# Pairing a minibinder with the strands of a Priestia methyltransferase

This site posed two chemical problems at once. Its β-strands presented backbone groups that needed hydrogen-bond partners, while aromatic and aliphatic side chains lay among polar and charged ones, so a binder had to cover the former without stranding the latter. The target was a class I SAM-dependent methyltransferase from Priestia, possibly a single domain of it, and the binder was an 86-residue minibinder. Nothing here was measured: every structure and every effect on binding was predicted.

Target sequence: MKLSVKWVEQDCTQFDLKVKSDFIYIVGNSFQHFLTNEKQHAFLSGVYTHLNDGGIFIIGIRFPSIEELTSTEAEKYWKSYQDADTGYTTEVYISSHYDAIKQVQHNLTTRKIRDYDKTIIKEITTKIDLRYTFPKEMEHLLTRSGFMITSVYGD

Starting binder: GDDNFEILEIEDEDDGNVLEIKYDDREPVRISIDELLELFPNRRDGIRLLVIFIVDGEAVAVLITIDEDGNITLEVARSDFDDDDN

At the start, the binder's fourth strand paired with the target backbone from D22 to V27, and its sixth strand ran along target K2 to V8. Each round tested replacements on the incumbent, the best design up to that point.

## 1. V55→N

Of the starting design and the V55→N variant, the variant was the better predicted binder, and it became the incumbent. Position 55, on the fourth strand, only grazed target H33 with either side chain. The differences lay elsewhere: binder R26 gained hydrogen bonds to target S30 and the V27 backbone, binder I10 reached target L3, and binder L36 left target F23. The benefit may therefore have come indirectly, from a small shift in how the binder sat.

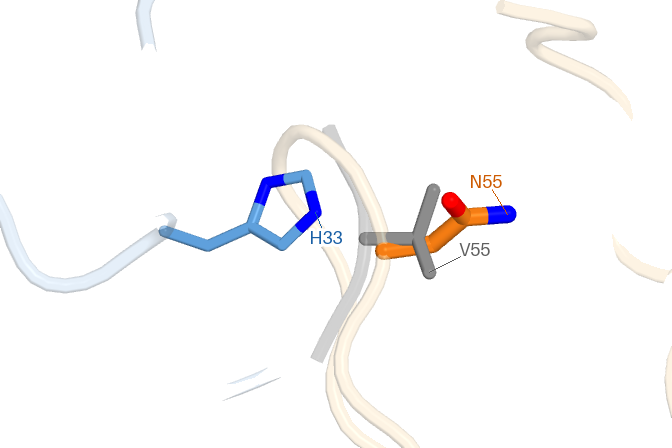
V55→N beside target H33, with the old side chain gray, the new one orange and target residues blue. Throughout, dashed lines are the polar contacts of just the one model drawn; some don't hold up in repeat predictions, and the text doesn't count them.

## 2. R48→L, I72→L and T73→I

The binder carrying R48→L, I72→L and T73→I was predicted to underperform the incumbent by a wide margin and was dropped. On the fourth strand, R48 had hydrogen-bonded to the backbone of target K20, D22 and F23. Leucine still lay against target V19 and S21 but made none of those bonds. Binder L50 and I52 also lost contact with target L17 and F15, respectively. The two sixth-strand replacements left their own contacts unchanged, which made position 48 the likeliest cause, though it was not tested alone.

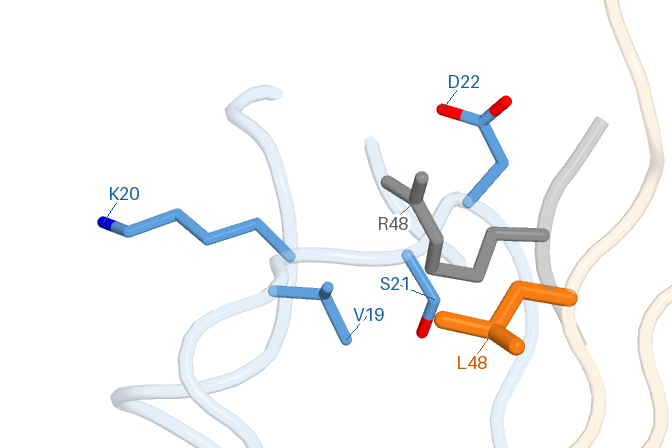
R48→L with target V19, K20, S21 and D22.

## 3. I33→F

I33→F went down as a predicted improvement on the incumbent and was carried forward. Isoleucine at this position in the binder's helix had made no lasting contact with the target, whereas phenylalanine reached target M1. An aromatic ring suits methionine's flexible, nonpolar side chain, and that plausibly outweighed binder I10 losing touch with target L3.

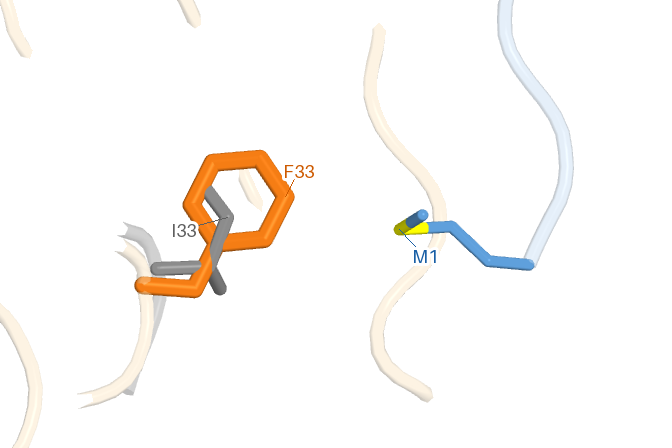
I33→F next to target M1.

## 4. L49→D

The outcome of L49→D was a large loss of predicted binding, and the incumbent stayed. Leucine had rested against target F23 from within the fourth strand. With aspartate, the binder could not be placed reliably on the target, so no new contacts could be read. Burying a carboxylate beside a phenyl ring is costly, and aspartate is a poor strand former; either could have undermined the pairing.

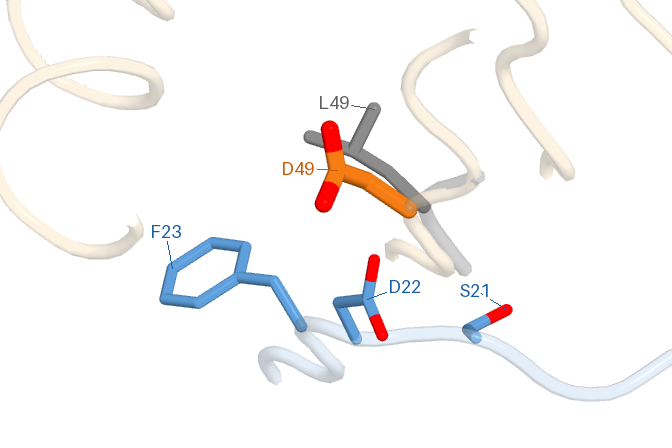
L49→D with target S21, D22 and F23.

## 5. R26→Q, R48→M and D83→E

Against the incumbent, the combination of R26→Q, R48→M and D83→E was computed to bind worse, and it was not kept. Glutamine in the loop at 26 lost arginine's hydrogen bond to the target V27 backbone. Methionine at 48 preserved the strand pairing with target D22 and F23 but lost the bond to the K20 backbone. Glutamate at 83 still touched target L35. The two missing arginine bonds were the natural suspects, although their shares could not be separated.

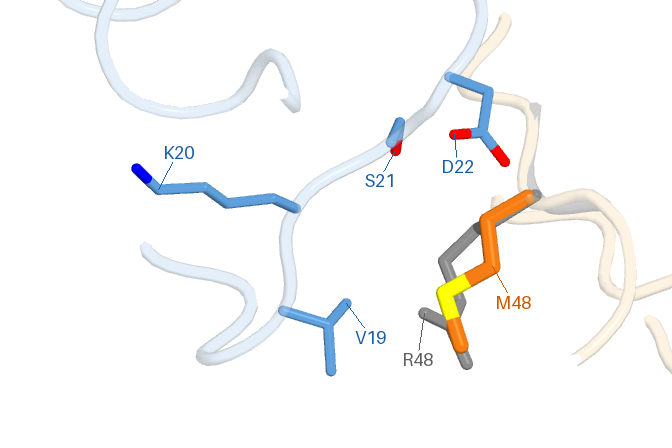
R48→M with target V19, K20, S21 and D22.

## 6. V51→M

Between the incumbent and the V51→M variant, neither was the better predicted binder, so valine remained. The longer methionine turned a marginal approach from the fourth strand into real contact with target Y25 and V27, while binder D83 came away from target L35. Extra nonpolar contact here brought no net benefit.

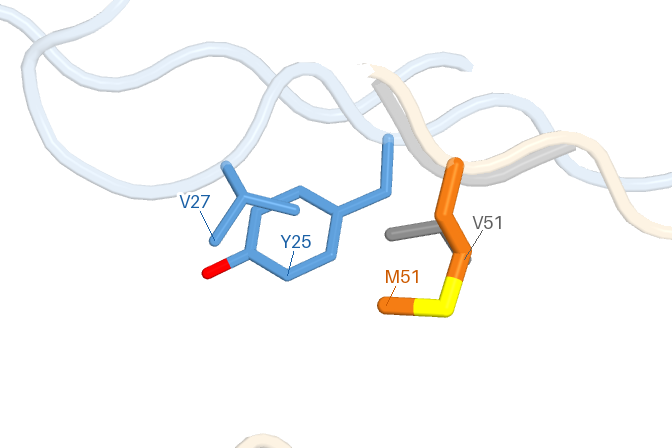
V51→M with target Y25 and V27.

## 7. D83→N

With D83→N, the binder roughly matched the incumbent in predicted binding, and aspartate was retained. Both side chains lay against target L35 from the loop near the binder's C-terminus. They have similar shapes, so the result suggested that the negative charge contributed little.

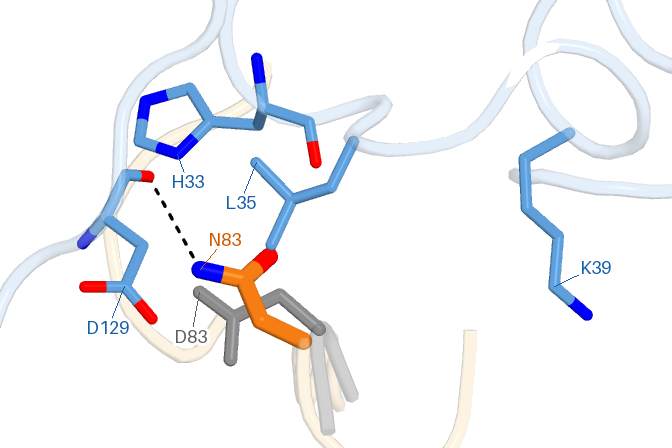
D83→N with target H33, L35, K39 and D129.

## 8. I54→F

I54→F registered as a predicted regression from the incumbent and was set aside. On the fourth strand, both residues touched target S30, H33 and F34 and kept a backbone hydrogen bond to S30. Elsewhere, binder R78 lost target W7 and binder D83 lost target L35. The local contacts did not explain the decline, though the bulkier ring may have nudged other parts of the binder away.

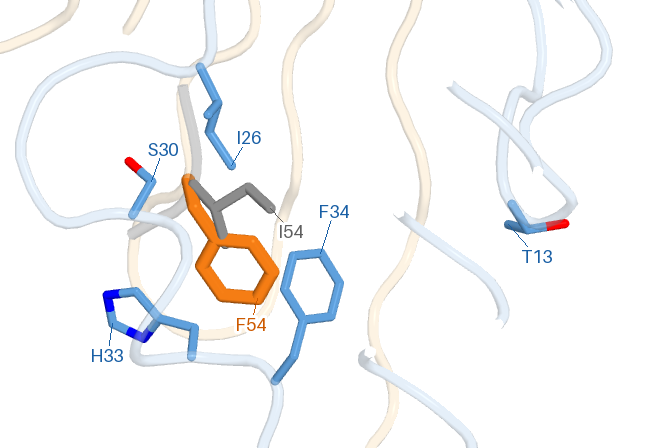
I54→F among target T13, I26, S30, H33 and F34.

## 9. L74→I

L74→I produced no real change in predicted binding, and leucine stayed. Either isomer covered target L3 and V5 from the sixth strand and held the backbone pairing with target S4 and K6. The position appeared indifferent to where the aliphatic side chain branched.

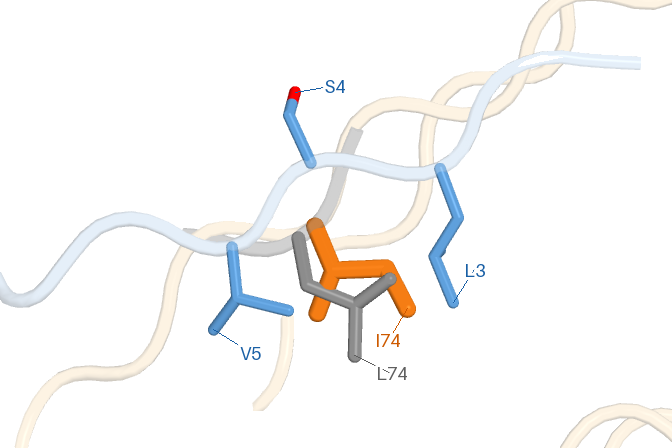
L74→I with target L3, S4 and V5.

## 10. F40→Y, I54→D and E75→V

Relative to the incumbent, F40→Y with I54→D and E75→V was predicted to bind far worse and was discarded. No dependable model of the complex emerged. Previously, loop residue F40 had lain against target D22, F23 and I56, binder I54 against target S30, H33 and F34, and binder E75 against target K6. Adding a hydroxyl and a charge at two nonpolar contacts could account for the collapse, but no single replacement could be blamed.

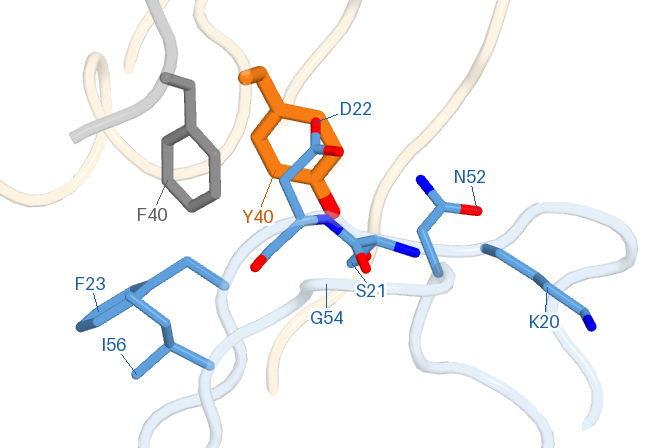
F40→Y, with the variant laid onto the earlier design's pose, near target D22, F23, G54 and I56.

## 11. L49→V, G70→N and A77→Y

Of the incumbent and the variant with L49→V, G70→N and A77→Y, the predictions preferred the variant, and all three replacements were carried forward. Valine kept the contact with target F23, remaining nonpolar where aspartate had not. Position 70 only brushed target M1 before and after. On the sixth strand, alanine had scarcely reached the target, but tyrosine settled against target Q10 and L17, and binder R78 gained backbone pairing with Q10. The added surface and longer pairing offered a likely explanation, though tyrosine's contribution was not isolated.

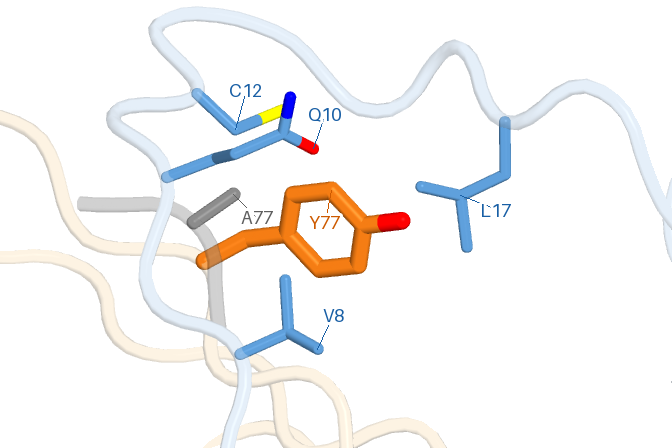
A77→Y with target V8, Q10, C12 and L17.

## 12. E75→K

The binder carrying E75→K fell short of the incumbent in predicted binding, so glutamate stayed. In this pose, neither side chain on the sixth strand made a persistent target contact. Yet binder L50 and I52 both lost target F15, and binder D56 lost target I128. The charge reversal seemed to act indirectly, by a route the contacts did not reveal.

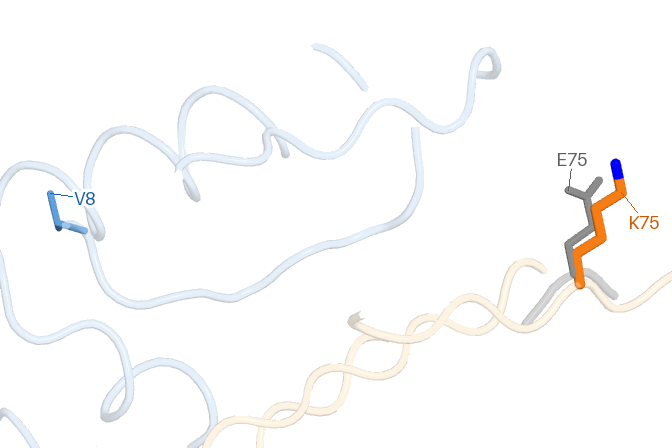
E75→K near target V8.

## 13. F40→Y, Y77→W and R78→N

Together, F40→Y, Y77→W and R78→N marked a steep predicted regression and were rejected. Tyrosine at 40 hydrogen-bonded to the backbone of target D22 and G54 but gave up phenylalanine's contacts with target F23 and I56. Tryptophan kept target Q10 and L17, while the backbone pairing at 78 moved from target Q10 to C12. Binder D56, F81 and D83 also lost contacts. The new hydrogen bonds apparently could not offset the lost nonpolar contact, the altered pairing, or both.

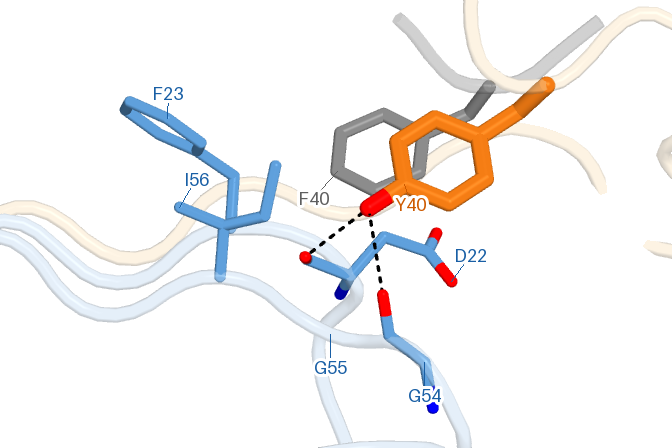
F40→Y with target D22, F23, G54, G55 and I56.

## 14. F5→W, F40→V and I47→K

The result of F5→W, F40→V and I47→K was a large drop in predicted binding, leaving the incumbent in place. Valine at 40 retained only target D22, again abandoning F23 and I56. Binder L39 picked up target F23, but binder V29 lost target Y25. Tryptophan on the first strand lost a faint contact with target W7, and lysine at 47 formed no salt bridge with nearby target D22. Suspicion fell on position 40, although it was never changed alone.

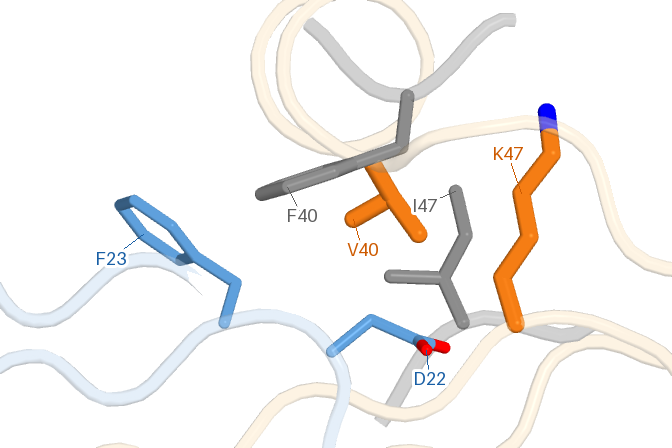
F40→V and I47→K near target D22 and F23, with the old binder laid onto the new pose.

## 15. G46→A, L63→F and D83→K

Compared with the incumbent, G46→A with L63→F and D83→K was modelled as a weaker binder and was not adopted. Loop position 46 stayed at the fringe of target D22. Phenylalanine on the fifth strand reached target F15, but lysine at 83 largely withdrew from target L35, and binder R48 lost contact with target S21. These modest changes did not point to one cause.

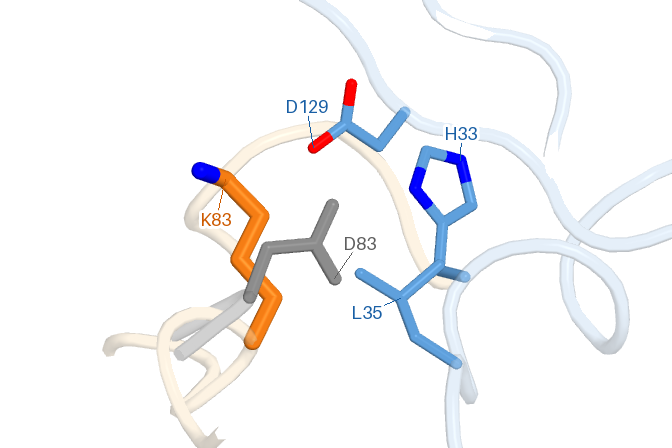
D83→K with target H33, L35 and D129.

## The final design

The best design came from round 11 and carried I33→F, L49→V, V55→N, G70→N and A77→Y. It was predicted to bind far better than the start, with a confidently modelled interface, although binder F33 no longer showed its contact with target M1.

Final binder: GDDNFEILEIEDEDDGNVLEIKYDDREPVRISFDELLELFPNRRDGIRVLVIFINDGEAVAVLITIDEDNNITLEVYRSDFDDDDN

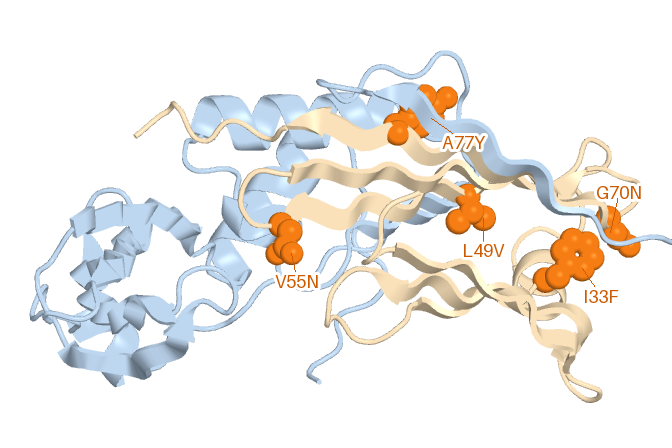
The final complex, with the target pale blue, the binder pale orange and side chains differing from the start as orange spheres.

## What this target wants

The predictions favored a binder that paired along two stretches of target backbone: binder R48, L50 and I52 with target D22 to V27, and binder I72, L74, V76 and R78 with target S4 to Q10. Nonpolar side chains accompanied that pairing, with binder L50 and I52 covering target F15, I24 and I26 between them. The better models had leucine or valine at binder 49 against target F23, isoleucine at 54 against target H33 and F34, and phenylalanine rather than isoleucine at 33.

Evidence from combined replacements, and so less certain, favored phenylalanine at binder 40 over target F23 and I56, tyrosine at 77 beside target Q10 and L17, and arginines at 26 and 48 bonding to the target backbone. Asparagine at 55 and glutamate at 75 were preferred despite little direct contact, while 51, 74 and 83 tolerated conservative changes. The predictions argued against aspartate at 49, phenylalanine at 54, lysine at 75, and combinations that removed either arginine or the phenylalanine at 40.